# Interface edits in a minibinder designed against a Motiliproteus avidin

The target was an avidin from Motiliproteus sp. MSK22-1, a member of a protein family known for binding biotin. The site combined strand residues (Trp106, Tyr108, Arg110 and Thr121 to Ser125) with a loop running from Pro114 to Asn119. The loop residues Glu18, Leu19, Thr41 and Gly42 lay at its margin.

Target sequence: MDREGTVMDEFIGSWESELGSVLTIEKIEHNQLIGTFTTHTGSTQGTYMMVGSIGFDESLVESDVGGSVGWVVSWNSGTSPENSVTTWTGQFKKNTDKQYIIVATWLYCRGMKPEDDWNSTLIGSNTFNKIK

Starting sequence of the 86-residue binder: MVVIPNDDDERTAEGIAEVFKEYGIPSTKESLLDFLEFGRDNIASEDEPVIPYHRERLKNYDLLIFVVQFKGYVIVDIEKVPSSSR

In silico complex, binder last:
């Protein structure tokens, strides 16, 4: 394959969020992502398996249209497992400086008793920049 | 809409709980404190709040429960809406 410097070469690899978390995309097969997610803060510190999907192909980057992506991490692993999961949905796109970023909205869900359902699912955002 | 100072977790939790009580929304002190701690760990700037997403289904209406945590304050806004199911 002579696609050195393709959009997929840029997408595969490690991405750091504004909070220091690291998304590592190891491979893409049939639009499915496999990799890891590493956190350094909070109750879920450690490295976790990540799986996801993309909704774009290599032709997308040449049109100024962002590439859709989503992934999930279960926090029910490692030394301090939790009954929780986070999903991210976002875009792989160029910022105003023509550098690729991933901008995503996350949903973090913890299993809760009914009296705490209000606090079960939280929403926020992350922006990821390529490491190197 | 109620704005609660976020400078003492115990007082902030009590403030949220009082608003919840007015609308019959259950909560525990433990869960309120957990929410406040989560926000401190996950708010990167004052412009990116952490928001619980929750819709409480009641007999004749739903409640949209909007709790927005910023670094210096919490906003609690609760809206009654017509039920979306029958």
């Amino acid at each position: 394959m002579d696609r050195e410097g393709t959009v997929m070469d840029e997408f595969i690899g490690s991405w750091e969020s504004e909070l220091g978390s690291v998304l590592t995309i190891e491979k893409i097969e049939h639009n499915q992502l496999i990799g890891t997610f590493t956190t350094h803060t909070g109750s879920t510190q450690g490295t976790y398996m990540m799986v996801g999907s993309i909704g774009f192909d290599e032709s997308l980057v040449e049109s100024d249209v962002g590439g859709s992506v989503g992934w999930v991490v279960s926090w029910n692993s490692g030394t301090s497992p939790e009954n929780s999961v986070t999903t991210w949905t976002g875009q792989f796109k160029k910022n105003t400086d023509k550098q690729y970023i991933i901008v995503a909205t996350w949903l973090y869900c913890r299993g809760m008793k009914p009296e705490d359902d209000w606090n079960s699912t939280l929403i926020g955002s992350n922006t990821f920049n390529k490491i190197k | 809409m109620v704005v609660i100072p976020n400078d003492d977790d115990e007082r902030t939790a009590e403030g949220i709980a009082e608003v919840f009580k007015e609308y019959g929304i259950p909560s525990t002190k433990e869960s309120l404190l957990d929410f406040l701690e989560f926000g401190r760990d996950n708010i990167a700037s004052e412009d990116e709040p952490v928001i619980p997403y929750h819709r409480e289904r009641l007999k004749n209406y739903d409640l949209l429960i909007f709790v927005v945590q910023f670094k210096g304050y919490v906003i609690v806004d609760i809206e009654k809406v017509p039920s979306s199911s029958r």

All structures and effects on binding described here were computed, and none has been tested by experiment.

In the starting model, the binder's second helix lay against the target's loop and strands, while its second strand made backbone hydrogen bonds with target Thr121 and Ile123. Each variant was built on, and compared with, the best design available at that point, called the working design.

## The helices and a neighboring loop

The variant combining Phe35 to Leu with Phe38 to Ala was predicted to be strongly detrimental, and no reliable complex was obtained. In helix 2, Phe35 had rested against target Trp118, Asn119 and Leu122, and Phe38 against target Trp106, Tyr108 and Leu122. Shrinking both rings probably left this largely hydrophobic surface poorly covered, although the loss could not be assigned to either edit. Neither was kept.

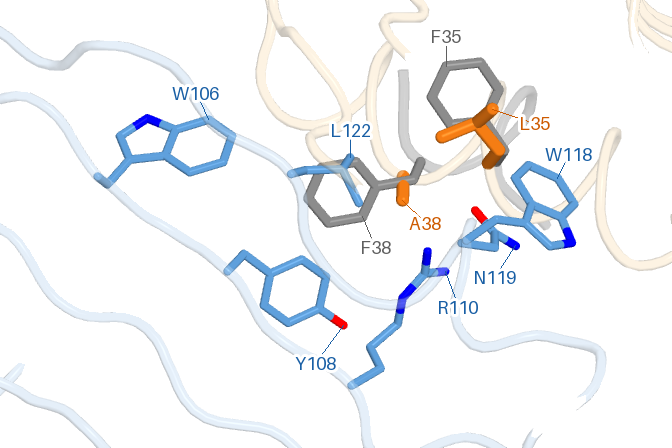
Phe35 to Leu and Phe38 to Ala near target Trp106, Tyr108, Trp118 and Leu122, with old side chains in gray, new ones in orange and target residues in blue. In every panel, a dashed line is a polar contact in that particular model; only those that persist from model to model count as bonds in the text.

With Ala44 to Ser applied, predicted binding was essentially maintained. This binder loop position only grazed target Glu18 and Leu19 with either side chain, so the added hydroxyl apparently found little to engage. Ala44 was retained.

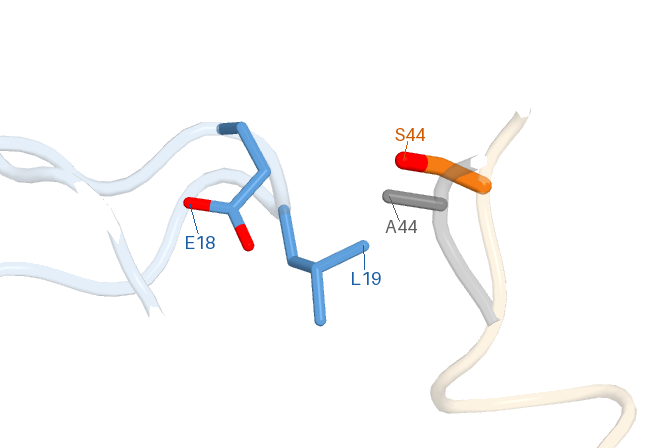
Ala44 to Ser beside target Glu18 and Leu19.

Within the binder, the Phe20 to Asn edit greatly decreased predicted affinity. Phe20 had reached from helix 1 to target Trp118, and the variant could not be placed on the target with confidence. A short polar amide is a poor substitute for a phenyl ring against an indole, and it may also have weakened the binder's own core. The edit was discarded.

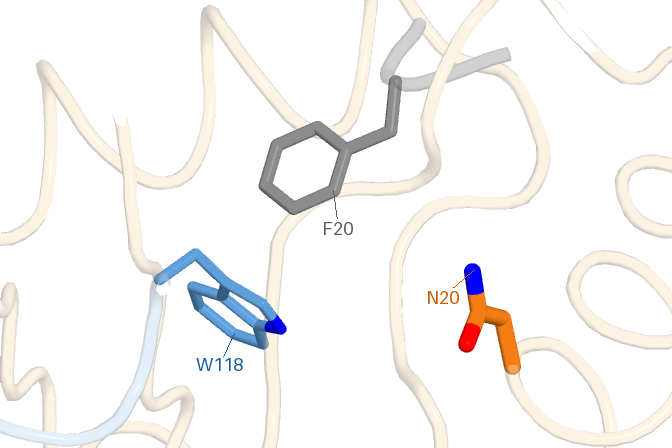
Phe20 to Asn near target Trp118, with the variant overlaid on the earlier design's pose.

The Phe38 to Leu variant was judged detrimental in the modeling, and its binding mode was uncertain. Leucine preserved the hydrophobic character of this helix 2 position, but its shape may have matched target Trp106, Tyr108 and Leu122 less well than the ring had. The starting sequence remained the working design.

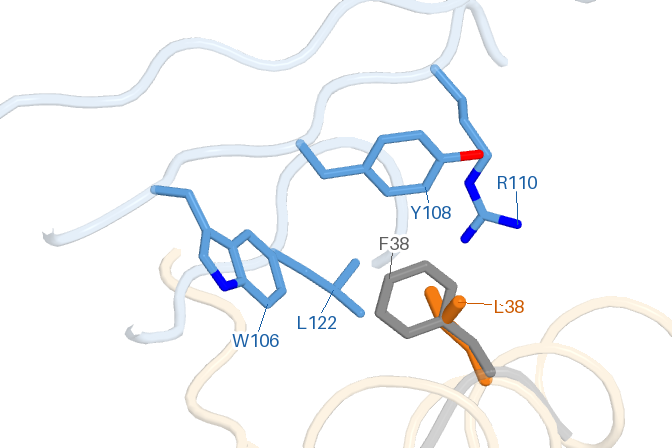
Phe38 to Leu among target Trp106, Tyr108, Arg110 and Leu122.

## The paired strand and the target's Trp118 loop

With Leu32 to Val and Tyr53 to Gln applied, binding was predicted to be reduced, and no dependable pose emerged. Leu32 in helix 2 had touched target Trp118, while Tyr53 in strand 2 had paired through its backbone with target Thr121. Valine has a shorter reach than leucine, and glutamine favors strands less than tyrosine does. Either could have mattered, and both edits were dropped.

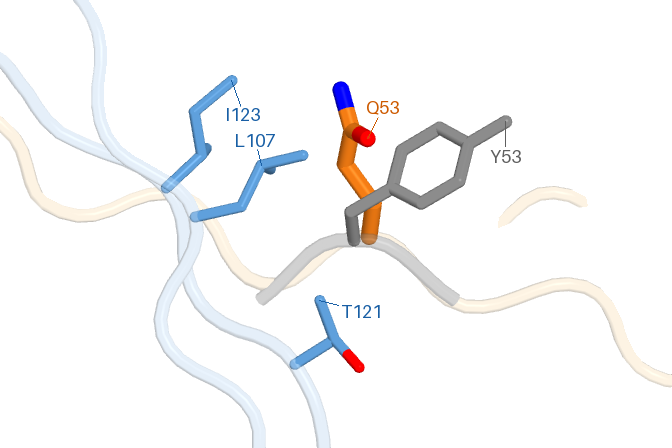
Tyr53 to Gln near target Leu107, Thr121 and Ile123.

Within strand 2 of the binder, the Ile51 to Phe edit increased predicted affinity. Ile51 had engaged target Ile123 through backbone hydrogen bonding. Phe51 preserved that pairing and also packed against Ile123, suggesting that the broad ring added hydrophobic cover across the paired strands. This variant became the working design.

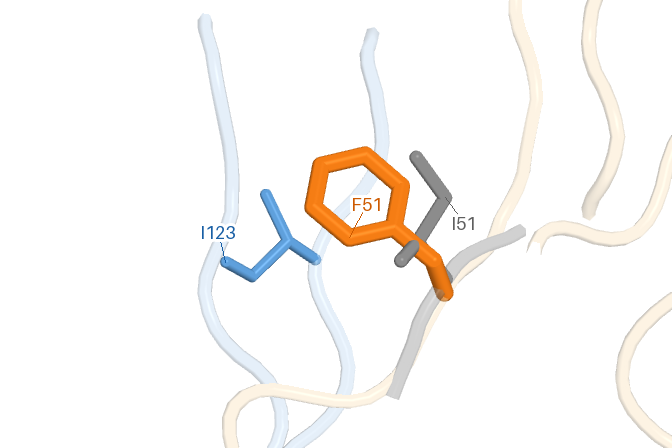
Ile51 to Phe next to target Ile123.

The variant carrying Ser27 to Asp and Ser31 to Thr was computed to be highly unfavorable, with no trustworthy model of the complex. In the working design, the binder's loop residue Ser27 had formed a backbone hydrogen bond with target Glu115 and touched Trp118. Ser31, in helix 2, had lain against target Asp116 and hydrogen bonded to Trp118 and Asn119. Aspartate may have been repelled by the acidic target loop, or threonine's extra methyl may have crowded a close fit. Both serines were kept.

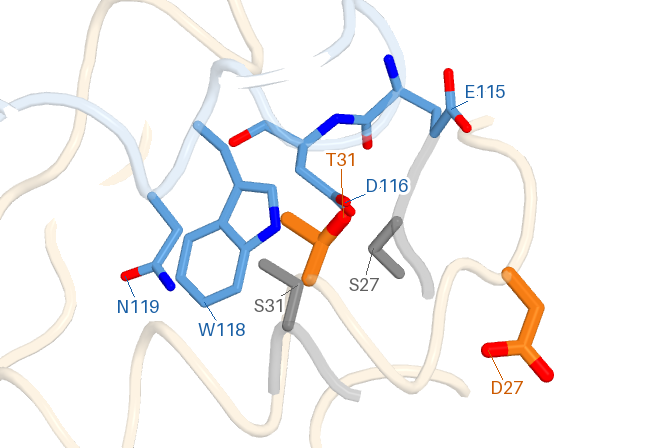
Ser27 to Asp and Ser31 to Thr near target Glu115, Asp116, Trp118 and Asn119, with the variant superimposed on the earlier design's pose.

With Asp41 to Glu and Tyr53 to Val applied, modeled binding was enhanced. Asp41 in helix 2 had only brushed target Leu19, Thr41 and Gly42, and Glu41 remained similarly peripheral, near Leu19 and Gly42. Val53 reproduced the tyrosine's backbone pairing with target Thr121 and its packing against Ile123. The contacts therefore did not explain the gain, although valine's preference for strands offered one possible reason. Both edits entered the working design.

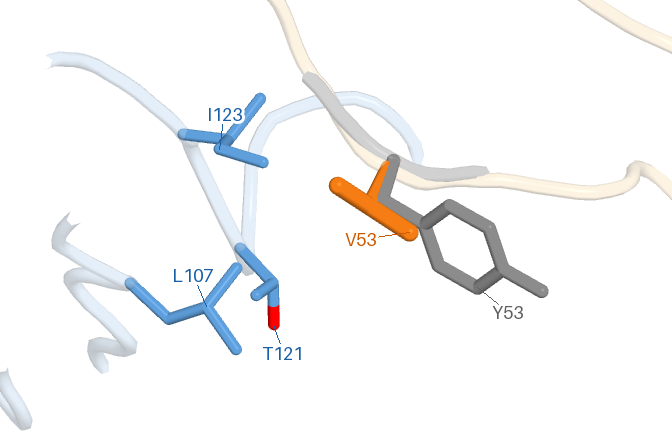
Tyr53 to Val near target Leu107, Thr121 and Ile123.

Within the binder's loop, the Ser27 to Pro edit sharply lowered predicted affinity. Proline still touched target Trp118, but the backbone hydrogen bond to Glu115 disappeared. Binder Phe20 also lost its contact with Trp118, Thr28 its hydrogen bond to Asp116, and Ser31 its packing against Asp116. Proline lacks an amide hydrogen and restricts the backbone, so it probably disturbed the fit of the whole segment. It was not adopted.

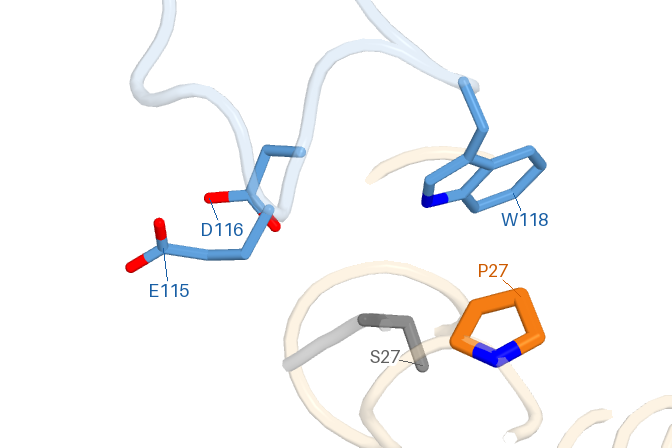
Ser27 to Pro beside target Glu115, Asp116 and Trp118.

## Helix 2 and strand 2 along the target's sheet

The Asn42 to Tyr variant was predicted to be detrimental. Like the asparagine, this helix 2 tyrosine lay against target Trp106, and it added a hydrogen bond to the backbone of Ser125. However, binder Ser31 lost a hydrogen bond to target Asn119, and binder Glu48 no longer packed against Ser125. The larger ring may have gained its local bond by shifting the binder elsewhere. Asn42 was retained.

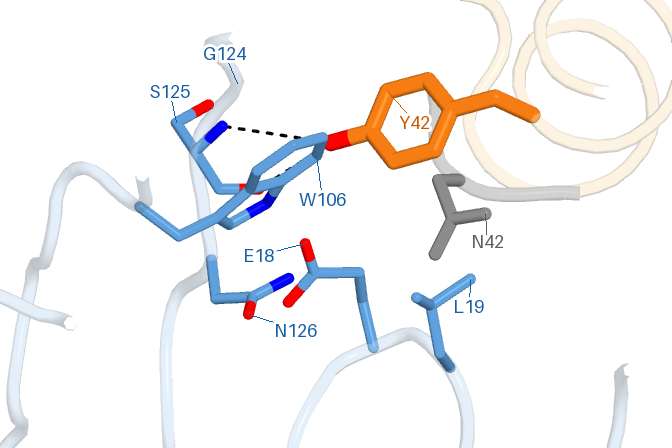
Asn42 to Tyr near target Leu19, Trp106, Gly124 and Ser125.

With Val53 to Tyr applied, binding was expected to weaken. Both residues paired with the backbone of target Thr121 and packed against Ile123, leaving the cause unresolved. Because this reversal left binder Glu41 in place, it did show that valine itself was favored over tyrosine in this background. Val53 stayed in the working design.

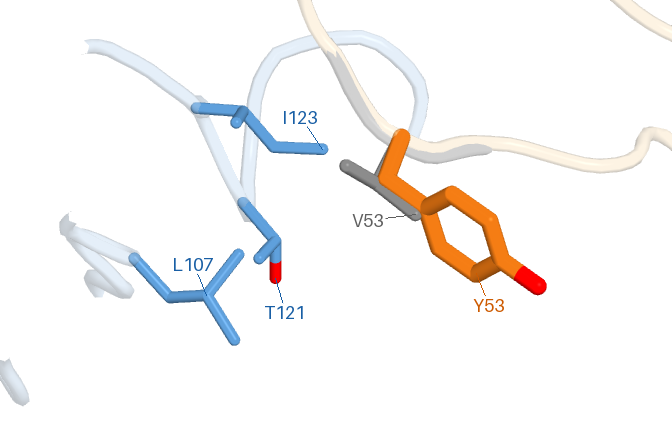
Val53 to Tyr near target Leu107, Thr121 and Ile123.

Within the binder, the Thr28 to Arg and Val53 to Leu edits together caused a large fall in predicted affinity and left the pose undetermined. The loop residue Thr28 had hydrogen bonded to target Asp116 through both its backbone and its side chain. Arginine, despite its complementary charge, may have been too long to reproduce that geometry. Leucine also lacks the beta-branching that may have suited valine opposite target Thr121 and Ile123. The effects could not be separated, and neither edit was carried forward.

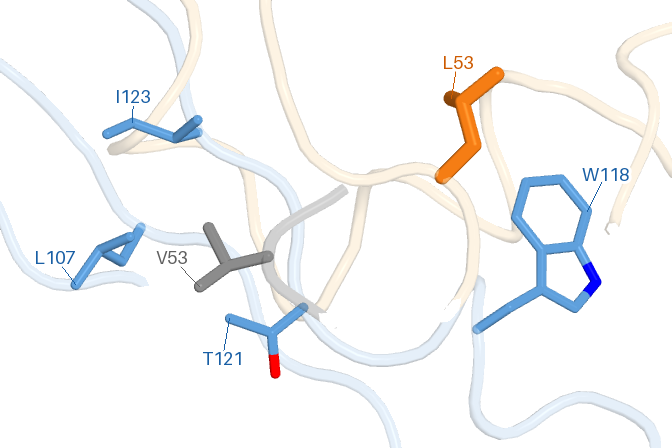
Val53 to Leu near target Trp118, Thr121 and Ile123, with the variant overlaid on the earlier design's pose.

The variant pairing Asp34 to Tyr with His54 to Lys was computed to be strongly detrimental, and its placement was unreliable. Asp34 in helix 2 had formed a salt bridge with target Arg110 and a hydrogen bond with Asn119. His54 in strand 2 had packed against target Asp117 and Trp118 and hydrogen bonded to the Asp117 backbone. Tyrosine removed the charge needed for the salt bridge, while lysine replaced a compact ring with a flexible chain. Either could account for the result, and both were rejected.

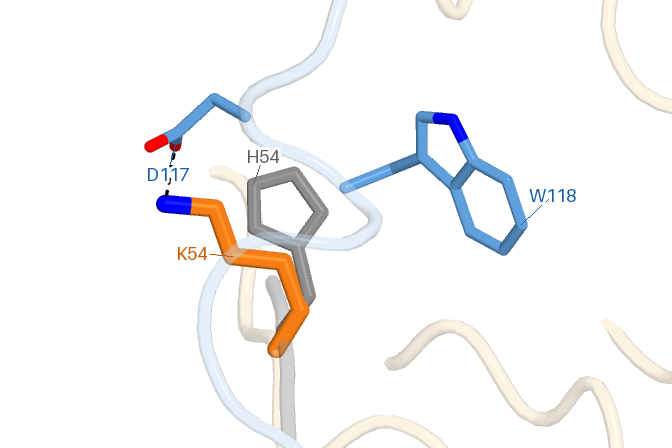
His54 to Lys beside target Asp117 and Trp118.

With Phe51 to Ile applied, predicted binding was greatly reduced. In this model isoleucine kept both the backbone pairing and the packing with target Ile123, while binder Phe35 gained contact with target Asn119 and binder Val53 with Thr121. These contacts did not account for the loss. The result nevertheless agreed with the earlier preference for phenylalanine here, and Phe51 was kept.

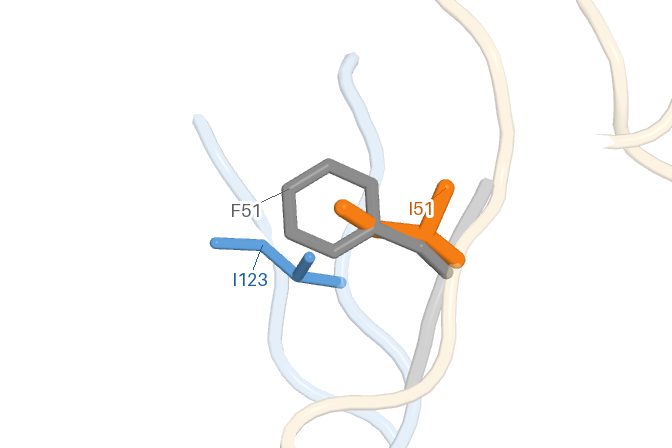
Phe51 to Ile next to target Ile123.

Within strand 2, the Val50 to Phe and His54 to Ala edits substantially decreased the binder's predicted affinity. Val50 had packed against target Trp106 and Leu122, whereas phenylalanine only skimmed Trp106, Ile123 and Gly124. Ala54 still touched target Trp118 but lost the histidine's packing and hydrogen bond with Asp117. Binder Val67 gained contact with Trp118, while binder Ser27, Ser31 and Glu48 lost interactions with Trp118, Asn119 and Ser125, respectively. An oversized residue at one position, an undersized one at the other, or both may have loosened the fit. Neither edit was kept.

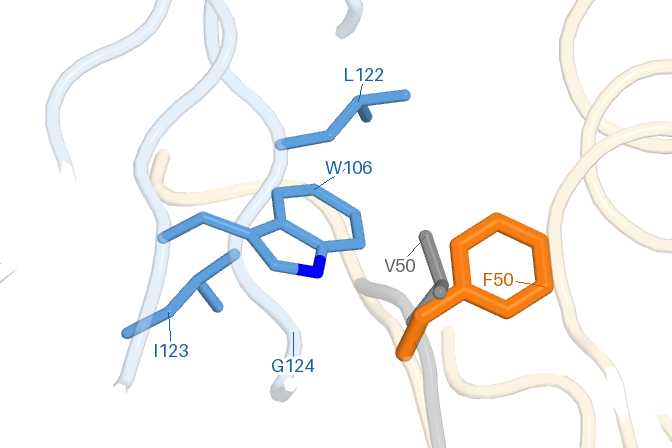
Val50 to Phe near target Trp106, Leu122, Ile123 and Gly124.

## Packing around the target's tryptophans

The Phe38 to Ile variant was predicted to be about neutral. Isoleucine held the contacts with target Tyr108 and Leu122 but did not reach Trp106. Binder Asn42 gained contact with target Leu19, while binder Glu48 lost its hydrogen bond to Ser125 and approached the like-charged Glu18. A ring was thus not essential at position 38. Why isoleucine was tolerated when leucine had not been was unclear, and the two were tested in different backgrounds. Phe38 remained.

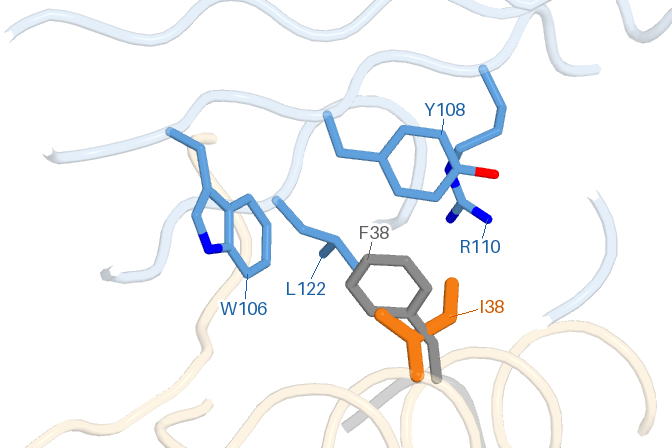
Phe38 to Ile among target Trp106, Tyr108, Arg110 and Leu122.

With Leu32 to Ile applied, modeled binding was largely unchanged. Both isomers lay against target Trp118 from helix 2, suggesting that either hydrophobic side chain filled the space adequately. The working design kept Leu32.

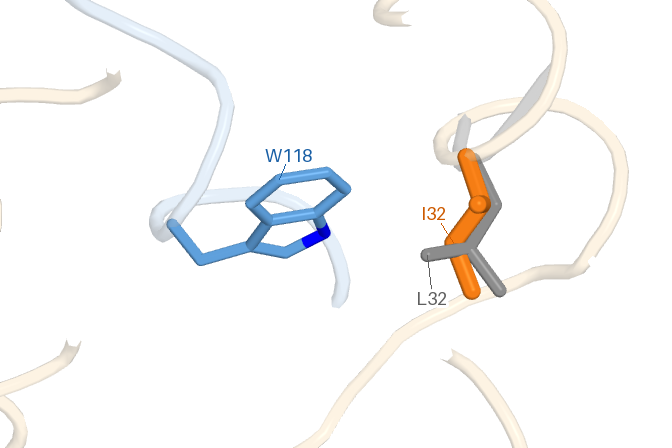
Leu32 to Ile beside target Trp118.

Within the binder, the Pro52 to Ala edit raised predicted affinity. Proline had packed against target Trp118 and Leu122, and alanine kept only the Trp118 contact. Val67 in the binder's third strand gained contact with Trp118, while binder Ser27, Glu48 and Val50 stopped packing against Trp118, Ser125 and Leu122, respectively. More extensive packing was therefore an unlikely explanation. Proline fits poorly within strands, and its removal may have relaxed the backbone between Phe51 and Val53. The edit was carried forward.

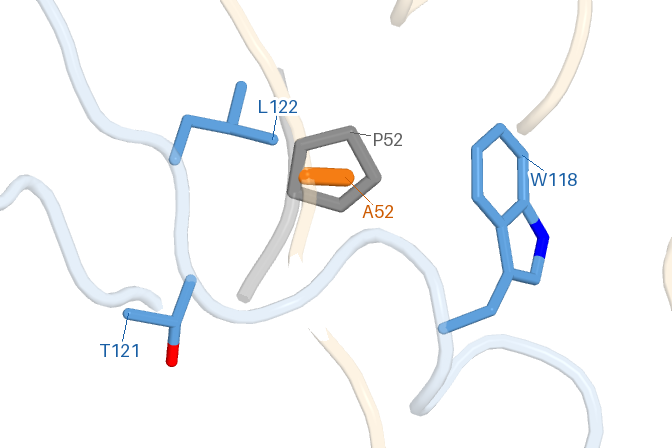
Pro52 to Ala near target Trp118, Thr121 and Leu122.

## The assembled interface

The Pro52 to Ala variant was the best design overall. It differed from the starting sequence by Asp41 to Glu, Ile51 to Phe, Pro52 to Ala and Tyr53 to Val. It was predicted to bind far better than the starting design, and its interface was modeled with confidence.

Final sequence: MVVIPNDDDERTAEGIAEVFKEYGIPSTKESLLDFLEFGRENIASEDEPVFAVHRERLKNYDLLIFVVQFKGYVIVDIEKVPSSSR

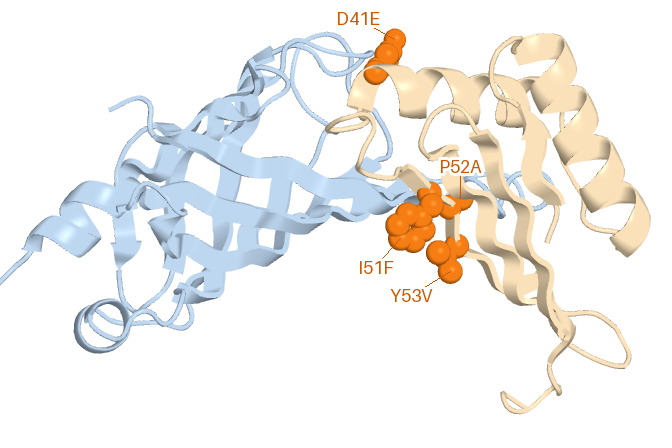
The final complex, with the target in pale blue, the binder in pale orange and side chains that differ from the start as orange spheres.

## What the predictions favored at this site

The predictions favored a largely hydrophobic enclosure for target Trp118, supplied by binder Phe20, Leu32, Phe35, Ala52, His54 and Val67. Position 20 preferred phenylalanine to asparagine, and position 32 accepted leucine or isoleucine. Against target Tyr108 and Leu122, position 38 accepted phenylalanine or isoleucine, whereas leucine was disfavored.

Along the paired strands, the models favored phenylalanine at binder position 51 opposite target Ile123, alanine over proline at 52, and valine over tyrosine at 53. All of these edits with individual support lay in strand 2. Glu41 was never tested alone, and the peripheral position 44 accepted alanine or serine.

At the target's loop, the preferred designs kept small polar residues at binder positions 27, 28 and 31 to hydrogen bond with the stretch from Glu115 to Asn119. They also kept Asp34 opposite target Arg110, a compact Val50 against Trp106, and His54 beside Asp117. Apart from Ser27, these residues were edited only in pairs, as was Phe35, so their individual requirements were less certain.

The predictions argued against proline at positions 27 and 52, a bulky tyrosine at 42, and shrinking Phe35 and Phe38 together. An added hydrogen bond did not ensure a predicted gain when established contacts were lost elsewhere.